# Side-chain swaps in a minibinder against a Flavobacteriaceae leucine-rich repeat protein

The starting design is a 63-residue minibinder that rests two helices and a C-terminal tail against its target, an F-box/LRR-repeat protein 15/At3g58940/PEG3-like LRR domain-containing protein from Flavobacteriaceae. None of these binders was made or assayed; all structures and outcomes are computed.

Target sequence: MKFNKKEKRFWKTKFSFGLNNIPEEIEHLTFRDEYLTNEELCFITSRIKRIERLDLDSTSLDDDGIPCLLEMDYIGELRLVNLEITDKSIASLLKLPSLKLLHLGSTKVSCDGVLKLAGLPNLKELFASPEKIEKEKLDEFLKRSPDCELTINSKPYSKIDYGF

Starting design: MEELLKYAQRFTDEREYRDFLSSLFKMIRKAKGEEKKQLVEVYREAYRQRQLRFGYNPPFRRQ

Predicted structure:
């Protein structure tokens, strides 16, 4: 498969396995705290098709980069903490049915976005930090996804029957 | 730019790199044009120095 000059430099700078040995599947890949651009993410997702645990925390990615993930065949656990992403990315994330864990802490994803993520068929853990807590939408999420553990603002969220 | 990297070379603790990179990232988000490009280059070099000097390779966290 062809590599342009910019992509060749990316692969040679970031990895030691060489251009002819880029794996199609990897257990764990992290770019936490790297200045990883949307274009660079697309270099990765165009070549690595299956990742069990992908950590993109605190990178320079935003909503325009999330669609790159759709080139992948499988992502098990995905961290997107402290990114400039919003509810605009939810439609793309819903097209990743293999997700078992999704961490959206310190993003601009709202309770509406959280509720829509109940559409993910295999999701077991969801972390989010919506600015406005909307109990009704979070309770509805738990109803739609009873097997999914929900963590809101770093605290387990549960429906509490203590009154109003 | 060289001054910021020279300053970072004096760090003796990985946490100093962490704090430096965090502050620099905030500056990058506010910057435009050539200033932003220069700050990004500083960020990438400082990150590489952190990896080389301290073996920075964060483990996957579930929380």
């Amino acid at each position: 498969m062809k590599f342009n000059k910019k992509e060749k430099r990316f692969w040679k700078t970031k990895f030691s396995f060489g251009l002819n040995n880029i794996p199609e599947e990897i257990e764990h890949l992290t770019f936490r705290d790297e200045y990883l651009t949307n274009e660079e993410l697309c270099f990765i997702t165009s070549r690595i098709k299956r990742i069990e645990r992908l950590d993109l925390d605190s990178t320079s990615l935003d909503d325009d980069g999330i669609p790159c993930l759709l080139e992948m065949d499988y992502i098990g656990e995905l961290r997107l903490v402290n990114l400039e992403i919003t509810d605009k990315s939810i439609a793309s994330l819903l097209k990743l049915p293999s997700l078992k864990l999704l961490h959206l802490g310190s993003t601009k994803v709202s309770c509406d976005g959280v509720l829509k993520l109940a559409g993910l068929p295999n999701l077991k853990e969801l972390f989010a930090s919506p600015e406005k807590i909307e109990k009704e939408k979070l309770d509805e999420f738990l109803k739609r996804s009873p097997d999914c553990e929900l963590t809101i603002n770093s605290k387990p969220y549960s429906k509490i029957d203590y009154g109003f | 730019m060289e001054e910021l990297l020279k300053y970072a070379q004096r760090f003796t603790d990985e946490r100093e790199y962490r704090d430096f990179l965090s502050s620099l990232f905030k500056m990058i988000r506010k910057a435009k044009g050539e200033e932003k490009k220069q700050l990004v280059e500083v960020y990438r070099e400082a990150y590489r120095q952190r990896q080389l000097r301290f073996g920075y390779n964060p483990p996957f966290r579930r929380q």

Residues belong to the binder unless assigned to the target. Phe25 and Ile28 of helix 2 and Val40, Tyr43 and Arg44 of helix 3 surround target Tyr35. Tyr43 and Tyr47 lie along target Asp33 and Glu34, while Arg29 forms a salt bridge with target Glu84. The tail runs from target Arg32 toward target Glu125. Each new design is made from, and compared with, the best so far, called the working design.

## p.Pro58His + p.Arg61Pro

With p.Pro58His + p.Arg61Pro, the design is expected to be a weaker binder. Both original residues lay against target Arg32, and Arg61 also made a backbone hydrogen bond to target Arg79. Moving a rigid proline along the tail may disturb this fit, but no reliable pose emerges.

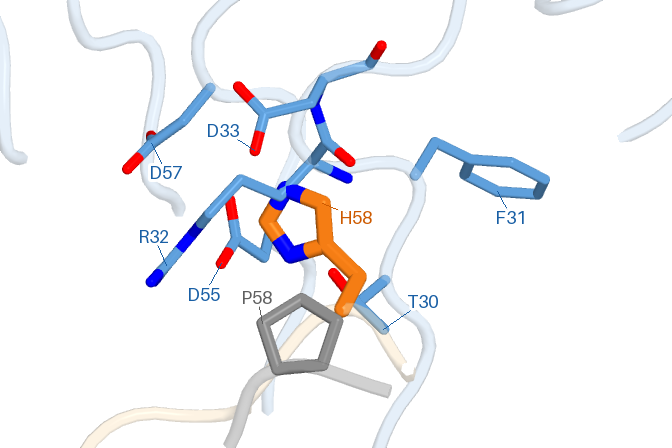
p.Pro58His overlaid on the earlier pose near target Arg32, with the old side chain gray, the new one orange and target residues blue. Throughout, dashed lines are the polar contacts of just the one model drawn; the description keeps to bonds found in a majority of the models.

## p.Arg29Asn + p.Arg62Lys

The swaps p.Arg29Asn + p.Arg62Lys leave predicted binding about the same. The short, neutral Asn29 loses the salt bridge to target Glu84. Lys62 keeps the bridge to target Glu125 and trades that to target Glu77 for a backbone hydrogen bond to target Arg79. Neither swap is kept.

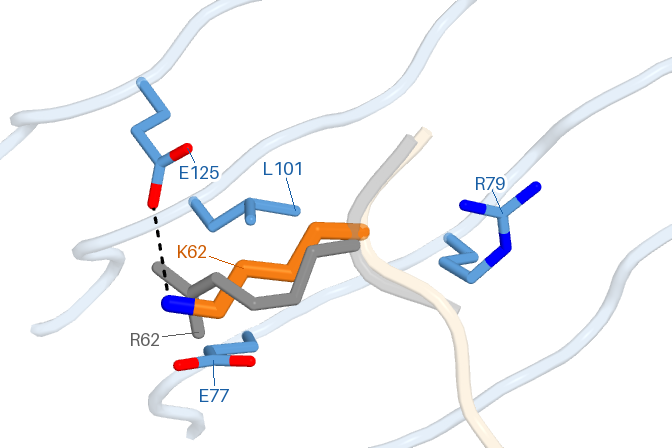
p.Arg62Lys with target Glu77, Arg79, Leu101 and Glu125.

## p.Arg29Lys + p.Tyr47Arg + p.Arg62Tyr

A much weaker binder is expected from p.Arg29Lys + p.Tyr47Arg + p.Arg62Tyr. Position 47 loses the ring that covered target Asp33 and Glu34, and position 62 loses the charge that paired with target Glu77 and Glu125. Either could matter, though the new placement is uncertain.

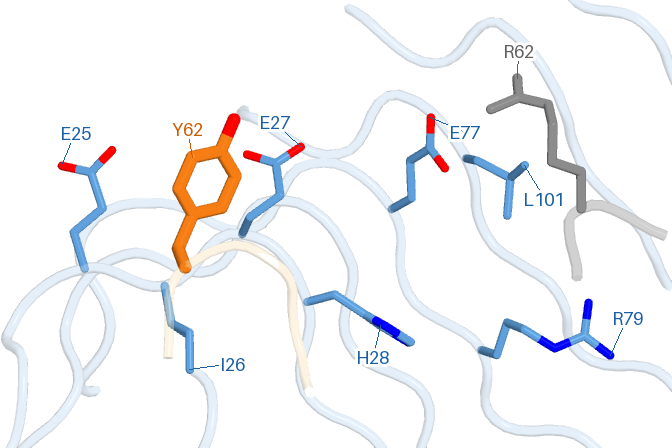
p.Arg62Tyr overlaid on the earlier pose near target Glu77, Arg79 and Leu101.

## p.Val40Ile + p.Tyr43His + p.Pro59Leu

The design carrying p.Val40Ile + p.Tyr43His + p.Pro59Leu is expected to be a weaker binder. Val40 and Tyr43 flanked target Tyr35, and Tyr43 hydrogen-bonded to the backbone of target Asp33; Pro59 only grazed the surface. Without a dependable pose, the loss cannot be traced to one swap.

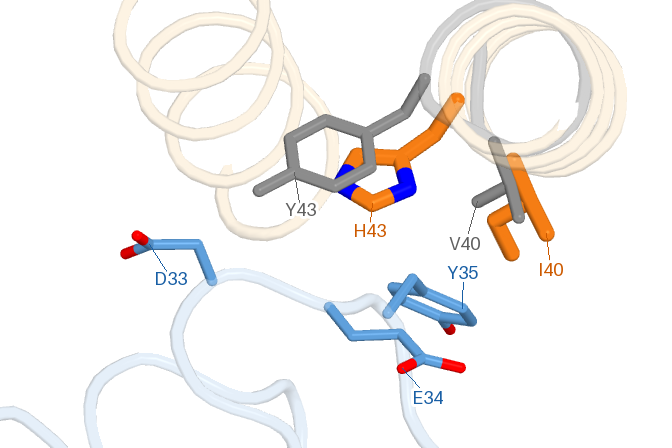
p.Tyr43His and p.Val40Ile beside target Asp33, Glu34 and Tyr35.

## p.Arg44Leu + p.Gln63Asn

After p.Arg44Leu + p.Gln63Asn, the binder is expected to be about as strong as before. It adopts a different pose, however: position 44 leaves target Tyr35 and Glu40 for target Arg9, and position 63 leaves target His103 to hydrogen-bond with target Glu25. The starting design remains the working design.

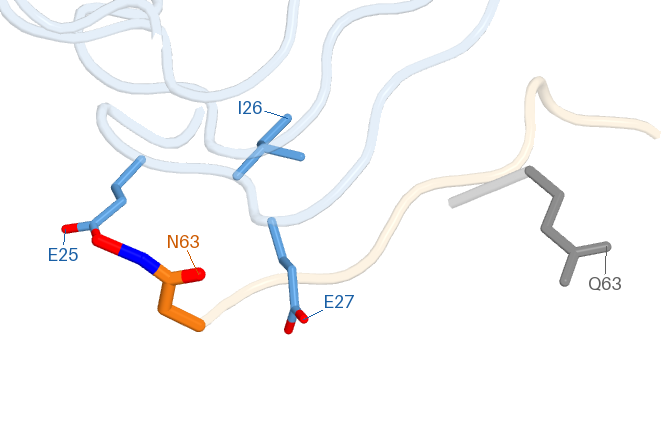
p.Gln63Asn near target Glu25, with the old binder overlaid on the new pose.

## p.Phe25Thr + p.Pro58Glu

Combining p.Phe25Thr + p.Pro58Glu is expected to give a weaker binder. Threonine is probably too small to replace the ring that covered target Tyr35, Thr59 and Ser60. Glu58 might complement target Arg32, where proline sat, but the model settles on no clear arrangement.

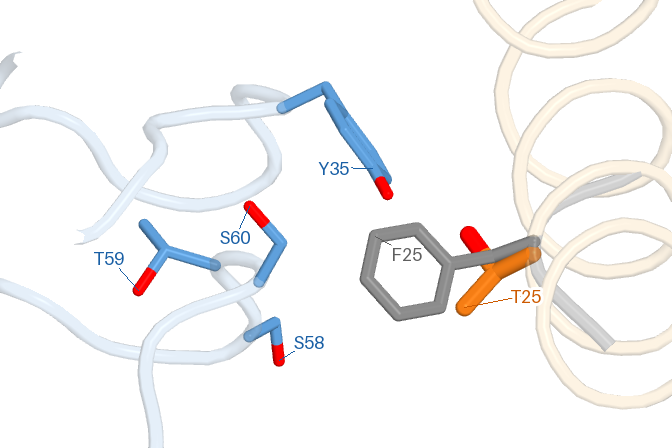
p.Phe25Thr overlaid on the earlier pose near target Tyr35, Thr59 and Ser60.

## p.Phe25Leu + p.Tyr47Phe + p.Pro58His

With p.Phe25Leu + p.Tyr47Phe + p.Pro58His, the design is expected to be a stronger binder and becomes the working design. The pose shifts, bringing Leu25 against target Ser58. Phe47 gives up the hydroxyl's hydrogen bond to the target Arg32 backbone but still covers target Asp33 and Glu34. His58 makes a hydrogen bond that proline could not, to the target His28 backbone.

Elsewhere, Arg29 gains hydrogen bonds to target Asn82, and Arg50 replaces Tyr56 as a partner of target Asp33. The benefit may come from this overall reseating.

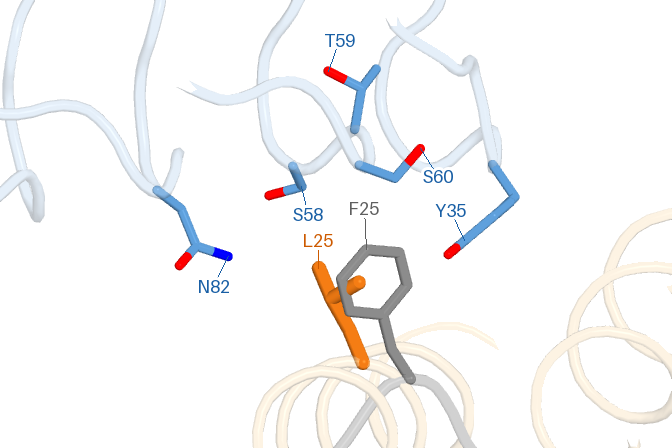
p.Phe25Leu with target Tyr35, Ser58, Thr59 and Ser60.

## p.Arg18Glu + p.Phe20Lys + p.Ser22Arg

The combination p.Arg18Glu + p.Phe20Lys + p.Ser22Arg is expected to be a much weaker binder. These helix 2 positions have little target contact before or after, yet His58 and Arg61 lose hydrogen bonds to the target backbone. The effect may be indirect: Glu18 could repel target Asp33, or losing Phe20 could loosen the binder's fold.

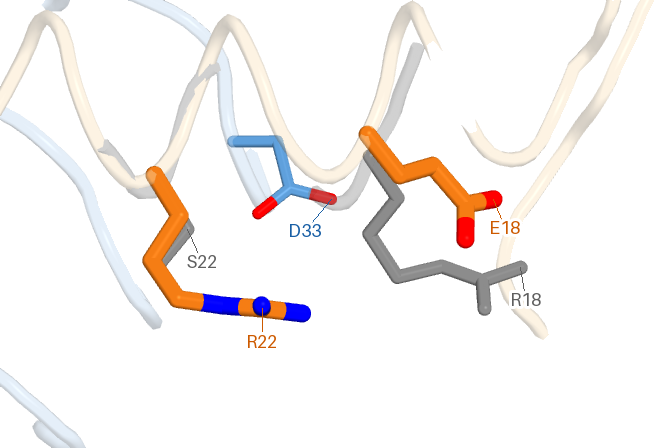
p.Arg18Glu and p.Ser22Arg near target Asp33.

## p.Leu25Phe + p.Phe47Gln + p.Arg61Lys

Introducing p.Leu25Phe + p.Phe47Gln + p.Arg61Lys is expected to make a much weaker binder. In a different pose, Phe25 spreads over the target Tyr35 region, but Gln47 leaves target Asp33 and Glu34. Lys61 lacks arginine's salt bridge to target Glu34 and sits near the like-charged target Arg53. These losses plausibly outweigh the broader packing.

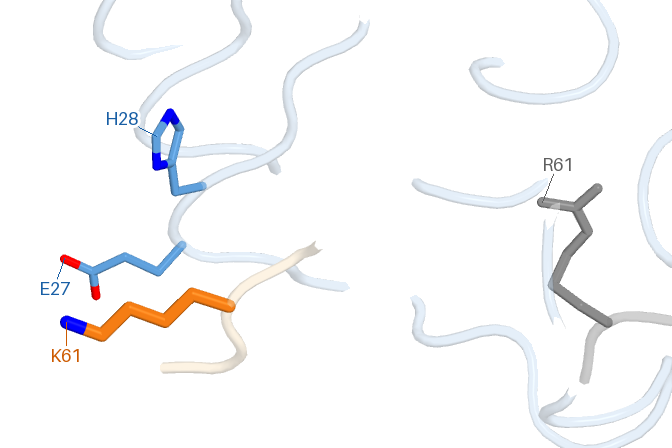
p.Arg61Lys near target Glu27 and His28, with the old binder overlaid on the new pose.

## p.Tyr43Phe + p.Phe47Glu + p.Arg62Lys

For p.Tyr43Phe + p.Phe47Glu + p.Arg62Lys, the expectation is a much weaker binder, with no reliable pose. Phe43 cannot hydrogen-bond to the target Asp33 backbone, and Glu47 would put an acid against target Asp33 and Glu34. Lysine may also reproduce poorly the hydrogen bonds from Arg62 to the backbone of target Lys12 and Phe15.

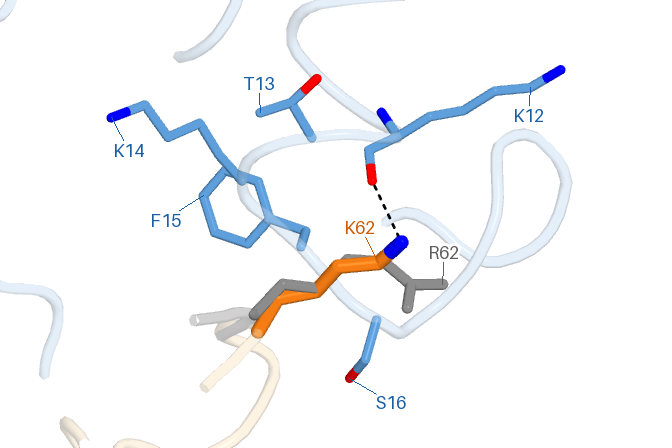
p.Arg62Lys beside target Lys12, Thr13, Lys14 and Phe15.

## p.Tyr43Asn + p.Phe60Thr + p.Arg61Pro

The design with p.Tyr43Asn + p.Phe60Thr + p.Arg61Pro is expected to be a much weaker binder. It removes the rings that met target Tyr35 and target Phe17 and Ile26, along with the charge paired with target Glu34. Their combined loss may explain why its position is poorly defined.

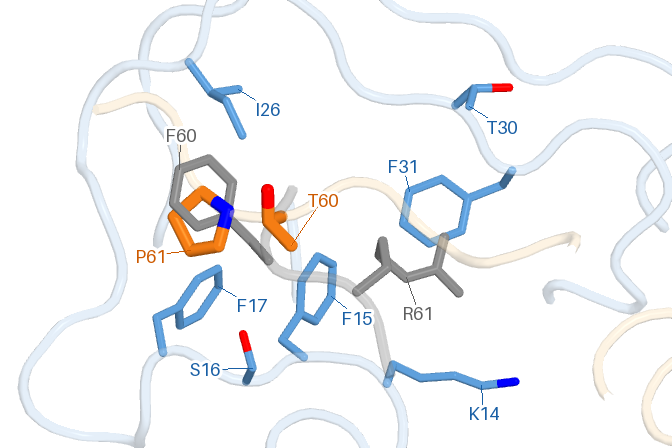
p.Arg61Pro and p.Phe60Thr overlaid on the earlier pose near target Phe15, Phe17, Ile26 and Phe31.

## p.Arg29Tyr + p.Phe47Glu + p.His58Tyr

Together, p.Arg29Tyr + p.Phe47Glu + p.His58Tyr are expected to yield a much weaker binder. Tyr29 cannot form the salt bridge to target Glu84, Glu47 would face target acids, and Tyr58 may be too long for histidine's place by target His28. With no settled pose, these remain inferences.

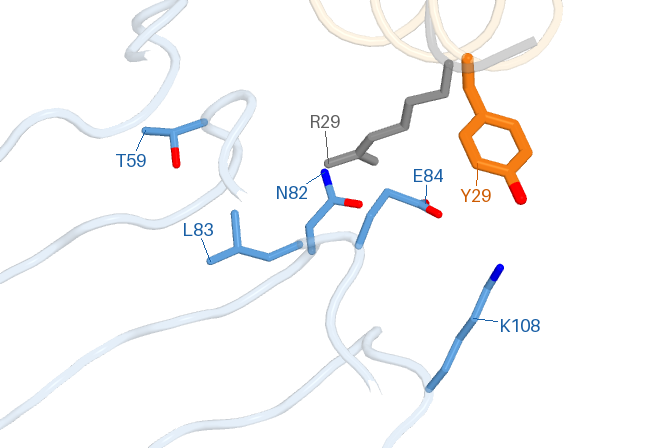
p.Arg29Tyr overlaid on the earlier pose near target Thr59, Asn82 and Glu84.

## p.Tyr43Ala + p.His58Asn + p.Arg62Trp

A weaker binder is expected with p.Tyr43Ala + p.His58Asn + p.Arg62Trp. Ala43 still touches target Tyr35 but no longer reaches target Asp33. Asn58 and Trp62 only brush the surface, losing their predecessors' hydrogen bonds to the target backbone. Arg29 also releases target Asn82, and new contacts from Tyr17 and Arg18 to target Asp33 apparently fail to compensate.

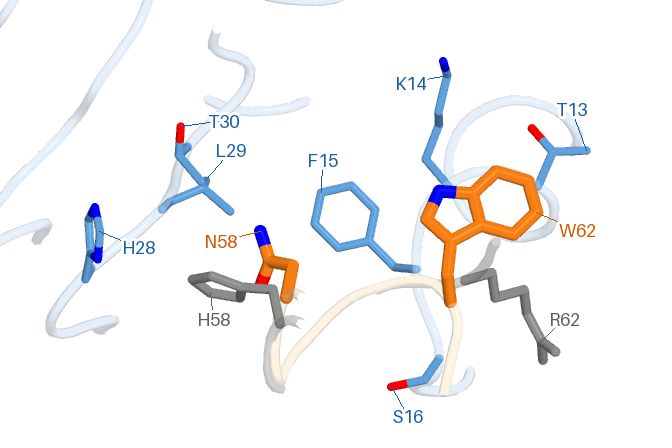
p.Arg62Trp and p.His58Asn near target Thr13, Lys14, His28 and Thr30.

## p.Tyr43His + p.Pro59Leu

The pair p.Tyr43His + p.Pro59Leu is expected to give a stronger binder and is carried forward. His43 loses the hydrogen bond to target Asp33 but lies against target Glu34 and Tyr35. Leu59 reaches the hydrophobic target Phe15 and Ile26, where proline had no lasting contact.

As the pose shifts, His58 moves its hydrogen bond to the target Lys14 backbone, Tyr56 gains one to the target Arg32 backbone, and Phe60 releases target Ser16. Both swaps fared worse alongside p.Val40Ile in the starting design, so their value appears to depend on context.

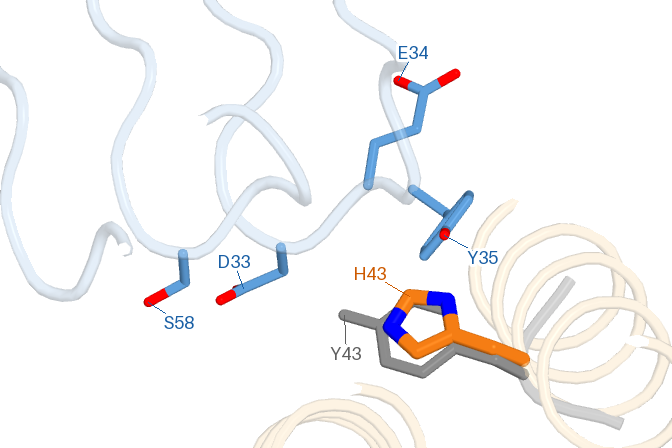
p.Tyr43His with target Asp33, Glu34 and Tyr35.

## p.Arg44Phe + p.Phe47Ile + p.Arg61Trp

With p.Arg44Phe + p.Phe47Ile + p.Arg61Trp, a much weaker binder is expected. Phe44 forfeits the salt bridge to target Glu40, and branched Ile47 lacks the flat face that covered target Asp33 and Glu34. Trp61 removes a like charge near target Arg53 but adds bulk. The pose is too uncertain to separate these effects.

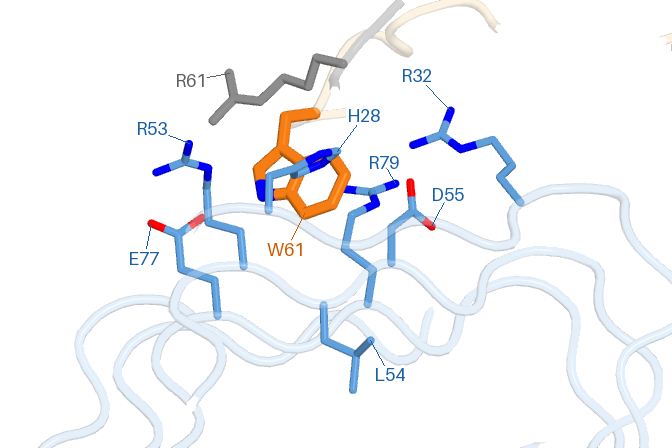
p.Arg61Trp overlaid on the earlier pose near target His28 and Arg53.

## p.Leu25Phe + p.Arg29Pro + p.Phe47Trp

The design bearing p.Leu25Phe + p.Arg29Pro + p.Phe47Trp is expected to be a much weaker binder and has no dependable pose. Proline removes the links to target Thr59, Asn82 and Glu84 and may distort helix 2. The larger side chains at 25 and 47 could also crowd the target's Asp33 to Tyr35 loop.

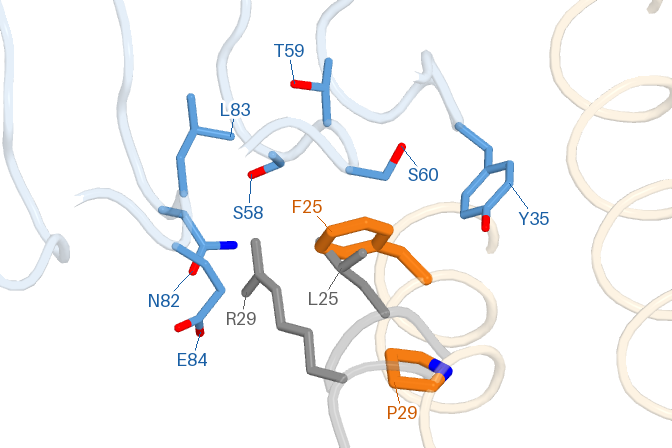
p.Leu25Phe and p.Arg29Pro near target Tyr35, Thr59, Asn82 and Glu84.

## p.Arg18Lys + p.Ser22Arg

After p.Arg18Lys + p.Ser22Arg, the design is expected to be a stronger binder, and both swaps are kept. Lys18, like arginine, only skims target Asp33. Arg22 reaches that acid with a salt bridge that serine could not make, despite nearby target Arg32. This suggests that the earlier loss with Arg22 owed more to Glu18 or Lys20, although the background has changed.

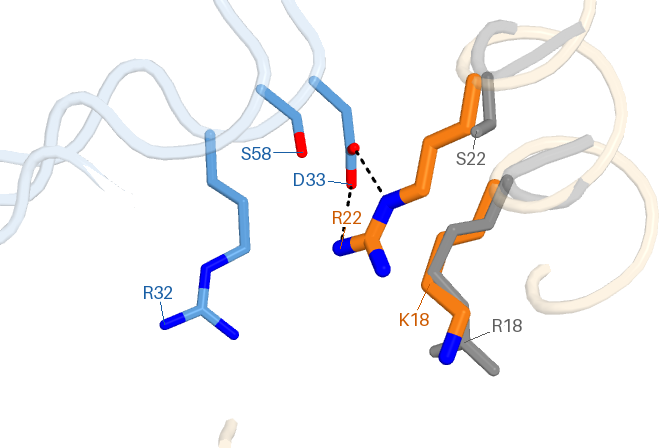
p.Ser22Arg and p.Arg18Lys near target Arg32 and Asp33.

## p.Val40Ile + p.Ala46Val + p.Phe60Thr

Adding p.Val40Ile + p.Ala46Val + p.Phe60Thr is expected to produce a stronger binder, which becomes the working design. Ile40 stays against target Tyr35 with a slightly larger hydrophobic side chain. Position 46 remains off the interface, and Thr60 gives up only glancing contact with target His28 and Thr30. The contacts do not clearly explain the gain.

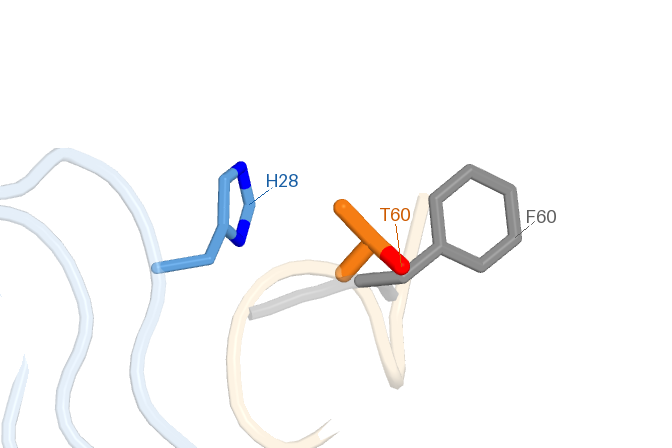
p.Phe60Thr near target His28.

## The final design

This last working design is the best overall. It has a confidently modelled interface and is expected to be a much stronger binder than the starting design.

Final sequence: MEELLKYAQRFTDEREYKDFLRSLLKMIRKAKGEEKKQLIEVHREVFRQRQLRFGYNHLTRRQ

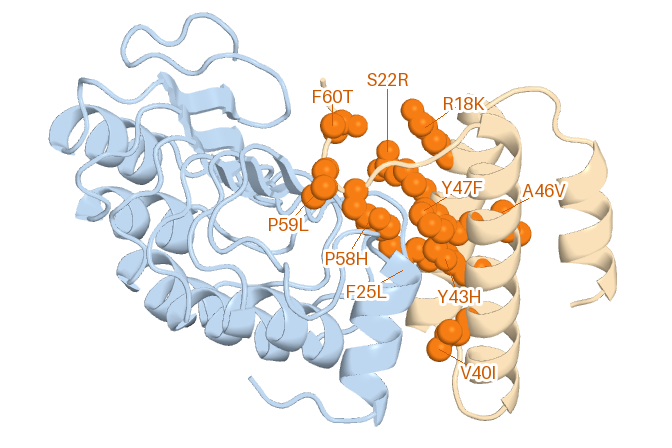
The final complex, with the target pale blue, the binder pale orange and side chains that differ from the start as orange spheres.

## What the target wants from a binder

The predictions favor enclosing target Tyr35 with aliphatic side chains at 25, 28 and 40, together with His43 and Arg44. They favor phenylalanine at 47, lying across target Asp33 and Glu34, and arginines at 29 and 50 to pair with target Glu84 and Asp33, respectively. Arg22 also belongs to a favored design, although its salt bridge does not persist in the final model.

In the tail, the favored pattern is Tyr56 and His58, which combine ring packing with hydrogen bonds to the target backbone, followed by hydrophobic Leu59 against target Phe15, Phe17 and Ile26. In that arrangement, position 60 can be small and polar.

The predictions disfavor designs with acids at 18 or 47, near target Asp33, with proline at 29 or 61, or with Phe47 replaced. Because every swap was made alongside others, these preferences are best supported in the combinations and poses described.